The target is the chemotaxis protein CheW from a Chloroflexota bacterium.

Target sequence: MTVDVLLLPIDDELYAVPLASVREVMPKPRTTHLPTAPDSVIGLVNVRGEIVPLFDVTTLNGTGATHKTRFAAIVEVAEGAAGLAVSGPPVSDELGERVRDSETAAGRGVYRQGERLATLLDLETLLAGAH

Starting nanobody, numbered sequentially along the chain: QVQLVESGGGSVQAGGSLRLSCAASGKTSRIGVYGWFRQAPGKEREGVAALLKPLNLTYYADSVKGRFTVSLDNAKNTVYLQMNSLKPEDTALYYCAAVTVTATGDYDISMDDYWGQGTQVTVSA

Co-folded model of the target and the binder:
Amino acid sequence: MTVDVLLLPIDDELYAVPLASVREVMPKPRTTHLPTAPDSVIGLVNVRGEIVPLFDVTTLNGTGATHKTRFAAIVEVAEGAAGLAVSGPPVSDELGERVRDSETAAGRGVYRQGERLATLLDLETLLAGAH
Amino acid sequence: QVQLVESGGGSVQAGGSLRLSCAASGKTSRIGVYGWFRQAPGKEREGVAALLKPLNLTYYADSVKGRFTVSLDNAKNTVYLQMNSLKPEDTALYYCAAVTVTATGDYDISMDDYWGQGTQVTVSA
């Protein structure tokens, strides 16, 4: 059984989210910084009149530092829309074969994606950690 | 266009609890962020806690995590800061802040900040 995903490149790491959760991808999002927010919250973006918080995926997942935002993937979760900041162009694909469990709470497995490995993210768990 | 009034400050012994309130009035429908800040004598003002209304996200300074809780009563336009296990280091003037967040066009955001006058919290050893 295959799952369609959006691949999210962040430096040398690759993440995946279910394509069905993705509303759109914005290149070069214009972000407005929130001074009191943790590093995992880059700021706010206006998505055609809707104010959406933008998150650093690696900081939320506990695996990295903040990165330069080149794109935002706008995703739907139960409580509304969220932006995921990435450093390279997202691409859609079928998720490959599962090769192991993820080491992080928001990971739902590590998958072979061509010559790379991609971590499938549980968006609800990932965003619950935005403290 | 937004007014903020804090209350609930006072004196308490270490280990005690206080609950601060911040009543917002005026054009409160545009508030996207509530914040609590504090300033001790001779120190710079620091962020303590924040609530971002999109996705209802809460944030805390490391020094208060696990002890303080921010919450919002939307019907009353009142944000709270529950402070438990208070320490003398928590002694400060506590300020409520609100940020209005307005989409302008398809991609721009306009923000304005509003501040209360502050409420004193004193924690004795």

Nothing here is measured: the structures are computed, and every effect on binding is a prediction drawn from the modeled interface.

The first step is Y107R, in the binder's CDR3, where the tyrosine rests against target M26 and hydrogen-bonds to R48. Set against the starting design, the variant shows a predicted gain in affinity. The arginine hydrogen-bonds to the backbone of target P27 and K28. Binder L52 also reaches target P53, while binder D106 lets go of R48. A long, flexible hydrogen-bond donor is well suited to exposed backbone carbonyls, which may explain the gain. Y107R is carried forward.

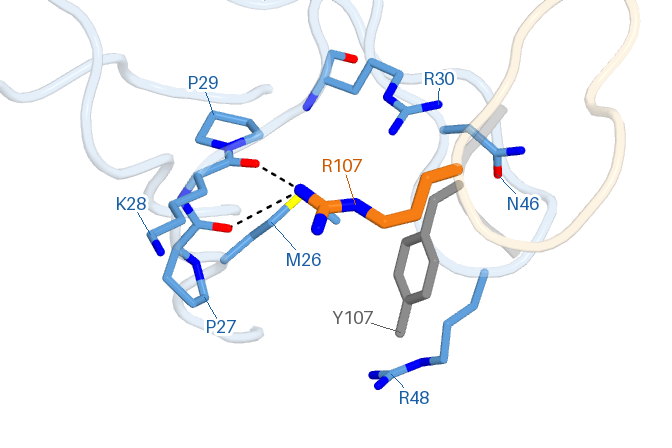
Y107R near target M26, P27, K28 and R48, with the old side chain in gray, the new one in orange and target residues in blue. Throughout, dashed lines are the polar contacts of just the one model drawn; a bond that most other predictions lack is treated as absent in the text.

The next swap, T104H, replaces a CDR3 threonine that only grazes target N46. The modeled complex suggests that binding is about the same as for the best design so far. The histidine likewise just brushes N46. Elsewhere, binder G105 gains a backbone hydrogen bond to that residue, and binder R107 loses its bond to target P27. Position 104 probably lies too far toward the edge for this change to matter, and the threonine stays.

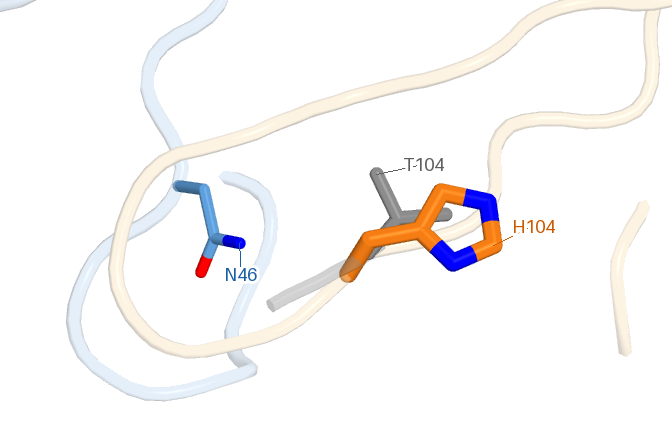
T104H beside target N46.

In CDR2, L52F alters a leucine that sits against the nonpolar target residues L34, L44 and P53. This binder is predicted to bind more weakly than the best design so far. The phenylalanine keeps L34 but trades L44 and P53 for A37 and P38, and binder Y59 loses its contact with A37. The rigid ring seems to fit the leucine's space poorly and to intrude on its neighbor's. The swap is dropped.

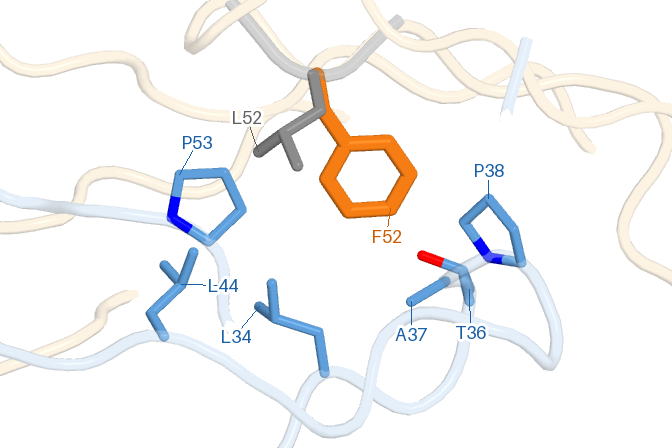
L52F among target L34, A37, P38, L44 and P53.

V101A trims a CDR3 valine that leans on L44 and I51 in the target's strands. With this swap, the predicted association with the target improves. The binder settles into a different position, with the alanine against target N46, G49 and I51. Binder V33 takes over the contact with L44, and framework residue F37 meets target P35. Binder L55 gives up target P53, A81 and A82 but forms a backbone-to-backbone hydrogen bond with E79. The smaller side chain plausibly makes room for a better seating of the whole binder. V101A joins Y107R in the best design so far.

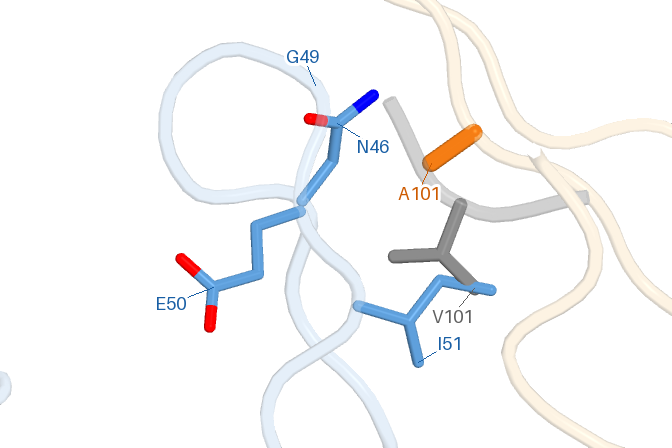
V101A near target N46, G49 and I51, with the old binder laid onto the new pose.

P54W changes a CDR2 proline that lies against target P53. The computed result for this variant is a large loss in affinity. The tryptophan reaches target L44 and I51 instead, and the binder moves, parting its V33 from L44, its F37 from P35 and its L52 from L34. The bulky indole probably competes for surface that other binder residues already cover, and removing the proline may also relax the loop's shape. The proline is kept.

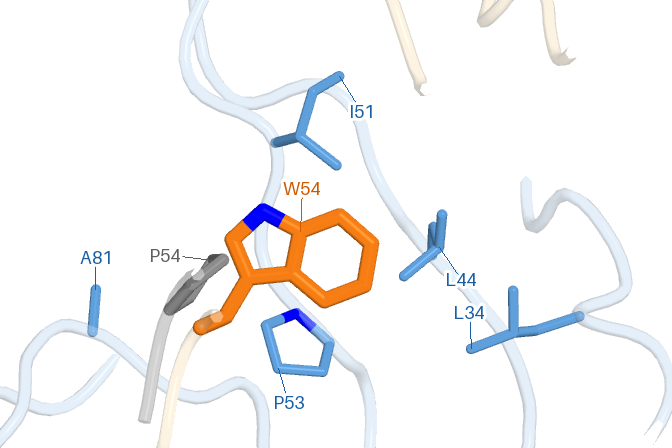
P54W with target L44, I51 and P53.

Y59V removes a widely connected CDR2 side chain. The tyrosine spans target T36, A37, P38 and V41 and extends to the helix residue A130, whose backbone it hydrogen-bonds. The model suggests that the swap greatly loosens binding relative to the best design so far. Valine retains only P38, and the binder slips, again losing its V33 contact with L44 and its F37 contact with P35. Valine is nonpolar, but apparently too short to bridge loop and helix, and it has no hydroxyl to offer. It is not adopted.

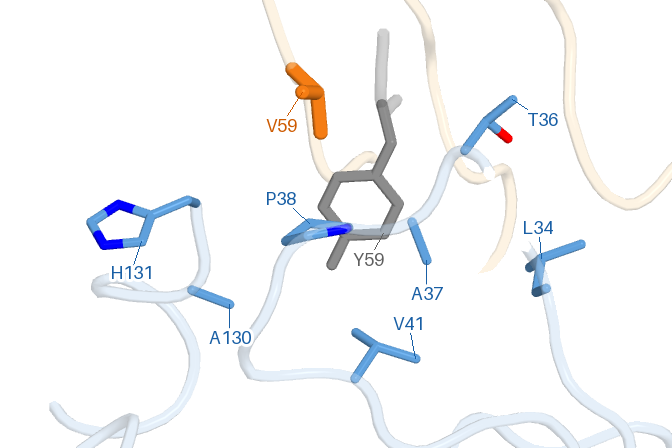
Y59V with target T36, A37, P38, V41 and A130.

Y59T puts threonine in place of the same bridging tyrosine. This variant is expected to bind more weakly than the best design so far, though the drop is smaller than with valine. The threonine touches target T36, A37 and P38 and hydrogen-bonds to T36, and the binder stays in place. Since threonine and valine are close in size, that bond may be what softens the loss. Target V41 and A130 remain out of its reach, and the tyrosine stays.

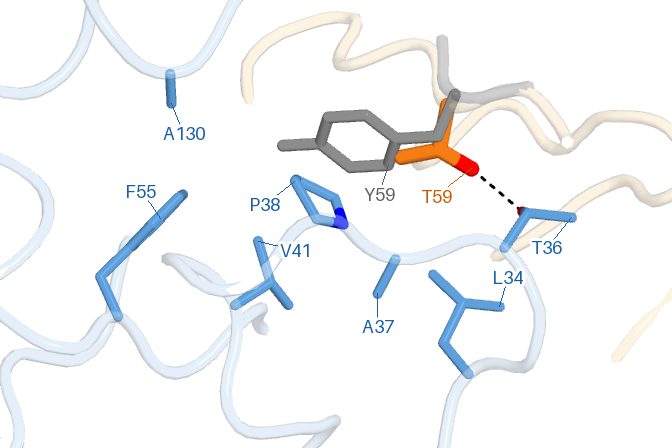
Y59T with target T36, A37, P38, V41 and A130.

Y59H exchanges the tyrosine, with its reach from target T36 to A130, for a smaller polar ring. In the prediction, association with the target deteriorates sharply. Histidine touches only A37 and P38, and the binder is displaced much as it is with valine, so this swap is also set aside. A ring alone appears insufficient. All three replacements lose V41 and A130, which suggests that the tyrosine's length and terminal hydroxyl are what suit this site.

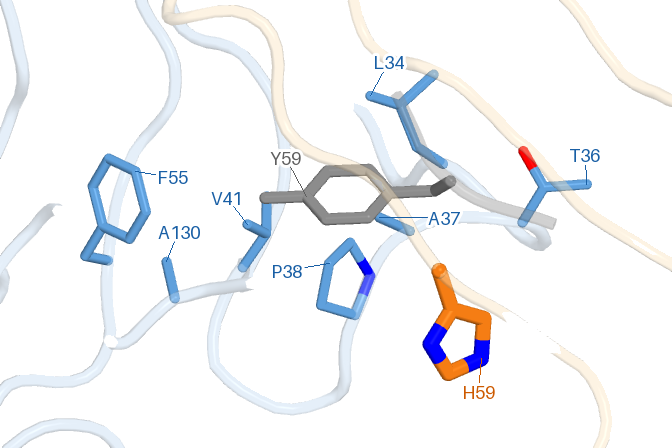
Y59H with target T36, A37, P38, V41 and A130.

Back in CDR3, T102S shortens a threonine whose backbone hydrogen-bonds to target N46. The variant shows essentially no change in computed affinity. Serine makes the same bond, and the surrounding contacts are undisturbed. Because the interaction runs through the main chain, the missing methyl group probably matters little. With nothing gained, the threonine remains.

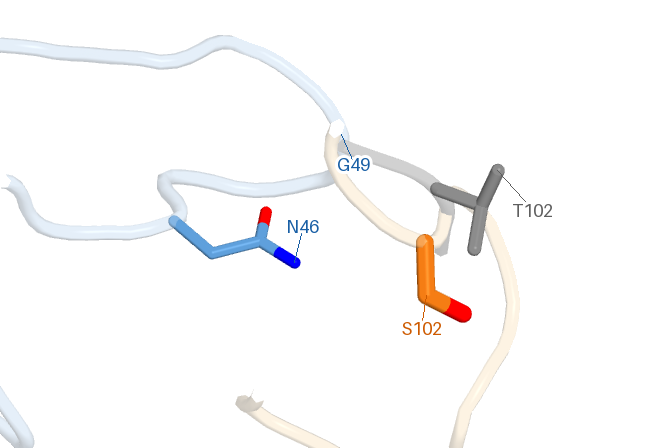
T102S near target N46 and G49.

L57V shortens a CDR2 leucine that nestles against target F55, A130 and H131. According to the modeled complex, binding becomes much looser than in the best design so far. Valine keeps only H131, while the rest of the interface holds. This points to a local cause: valine branches close to the backbone and likely cannot extend to the hydrophobic surface of F55 and A130. The leucine is retained.

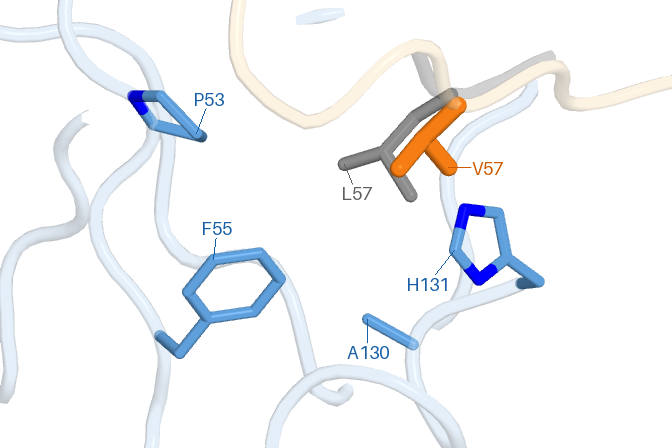
L57V with target F55, A130 and H131.

V99M lengthens a CDR3 valine that contacts target I51. This binder is predicted to bind far more weakly than the best design so far. The methionine lies against target P35 instead, and the binder is reseated. Its V33 leaves L44, its F37 leaves P35, and its L55 loses the backbone bond to E79. A salt bridge forms between binder D108 and target R30 but does not make up the difference. The longer chain may not fit the valine's space, and the swap is discarded.

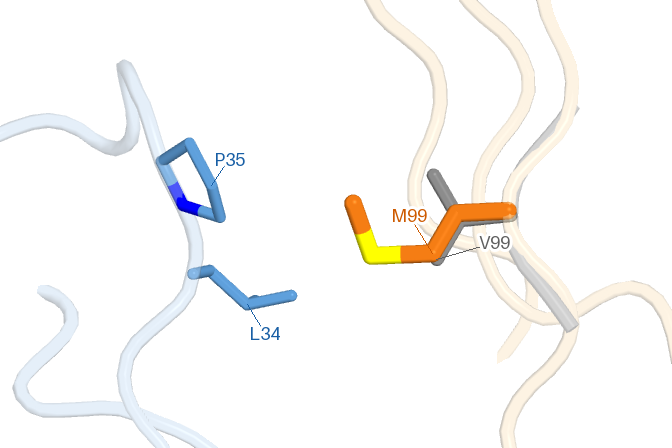
V99M near target L34 and P35, with the old binder laid onto the new pose.

V99A goes the other way, shrinking the valine that meets target I51. Here the modeled association deteriorates greatly. The alanine finds no lasting partner on the target, and the binder moves, losing the same contacts through V33, F37 and L55. Since both a longer and a shorter side chain give up I51, the position seems to need valine's particular size and shape, so valine stays. Trimming a valine is favorable at 101 and costly just two residues away.

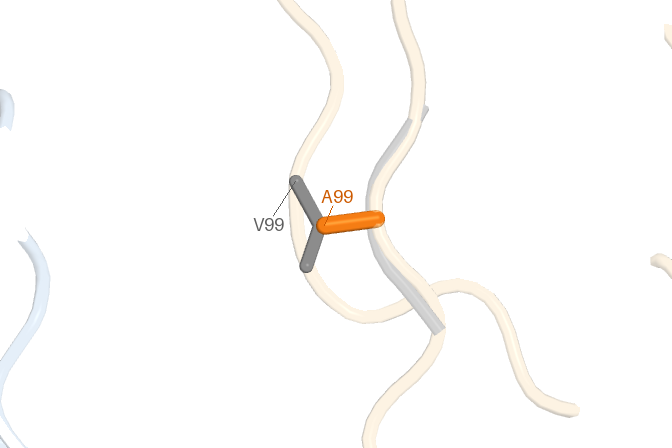
V99A, with the old binder laid onto the new pose and no target residue close enough to be drawn.

In CDR1, V33I adds a single carbon to the valine that rests on target L44. For this variant, the calculation gives a large loss in affinity. The isoleucine meets target L34 instead, and the binder changes position, separating its F37 from P35, its Y59 from V41 and its L55 from the backbone of E79. So strong a response to a conservative swap suggests there is very little spare room here. It is not carried forward.

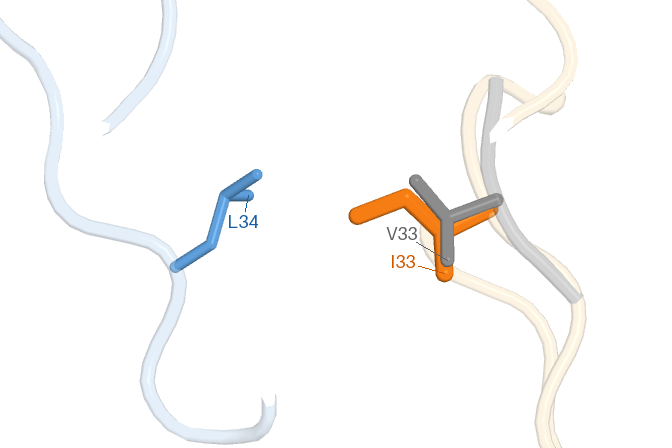
V33I beside target L34, with the old binder laid onto the new pose.

V33W replaces the same valine, the partner of target L44, with the largest aromatic side chain. The predicted complex indicates much looser binding than for the best design so far. Tryptophan also ends up against target L34. As the binder moves, its F37 slides from P35 to T36, its L55 loses the bond to E79, and its L57 leaves H131. Both enlargements are consistent with a tight space that valine already fills, and valine is kept.

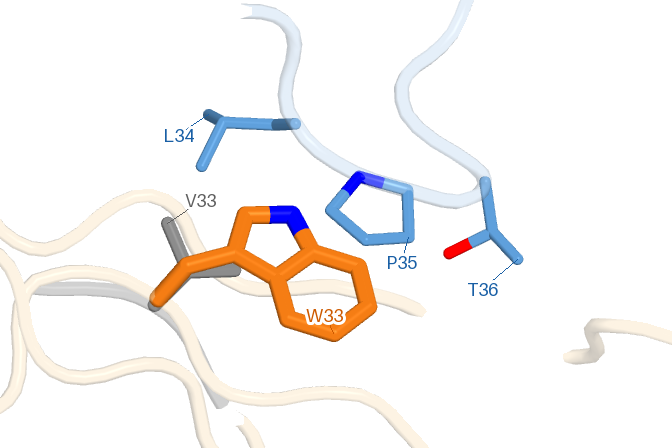
V33W near target L34, P35 and T36, with the old binder laid onto the new pose.

G32E gives a side chain to the neighboring CDR1 glycine, which has only a glancing contact with target I51. This binder is expected to bind much more weakly than the best design so far. The glutamate presses against I51, and the displaced binder loses the contacts of its V33 with L44, F37 with P35 and L52 with L34. A charged group is a poor partner for isoleucine, although added bulk or the loss of glycine's backbone freedom could equally be responsible. The glycine stays.

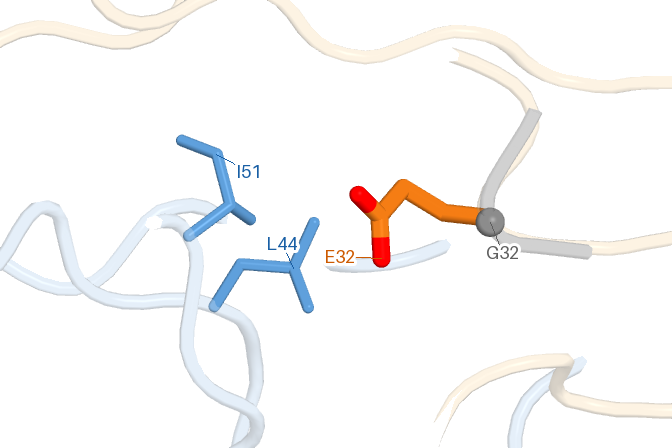
G32E with target L44 and I51, the old binder laid onto the new pose.

The best design overall is Y107R+V101A. It has a confidently modeled interface and is predicted to bind far better than the starting nanobody.

Final sequence: QVQLVESGGGSVQAGGSLRLSCAASGKTSRIGVYGWFRQAPGKEREGVAALLKPLNLTYYADSVKGRFTVSLDNAKNTVYLQMNSLKPEDTALYYCAAVTATATGDRDISMDDYWGQGTQVTVSA

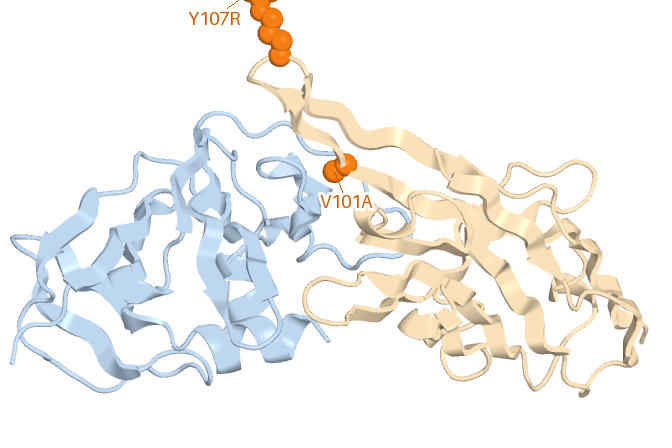
The whole final complex, with the target in pale blue, the binder in pale orange and the side chains that differ from the start as orange spheres.

The predictions favor a binder that covers CheW's largely nonpolar surface with side chains of closely matched size. In CDR2, that means leucine at 52 against target L34 and P53, proline at 54 against P53, and leucine at 57 reaching F55 and A130. It also means tyrosine at 59, bridging the target's T36–V41 loop and the backbone of A130. Around target L44 and I51, the preferred binder residues are small: glycine at 32, valine at 33 and 99, and alanine at 101. This arrangement goes with binder F37 resting on target P35 and binder L55 bonding to the backbone of E79.

Target N46 takes hydrogen bonds from the backbone of binder T102 and S110 and is flanked by I109 and M111. Positions 102 and 104 each tolerate the one alternative tried. Arginine is favored over tyrosine at 107, though it has no steady contact in the final model, so its lasting role is uncertain.

The predictions argue against adding bulk at binder positions 32, 33, 52, 54 or 99, and against shortening 57, 59 or 99. Most of the costliest swaps move the whole binder, so a new local contact should be weighed against those lost elsewhere.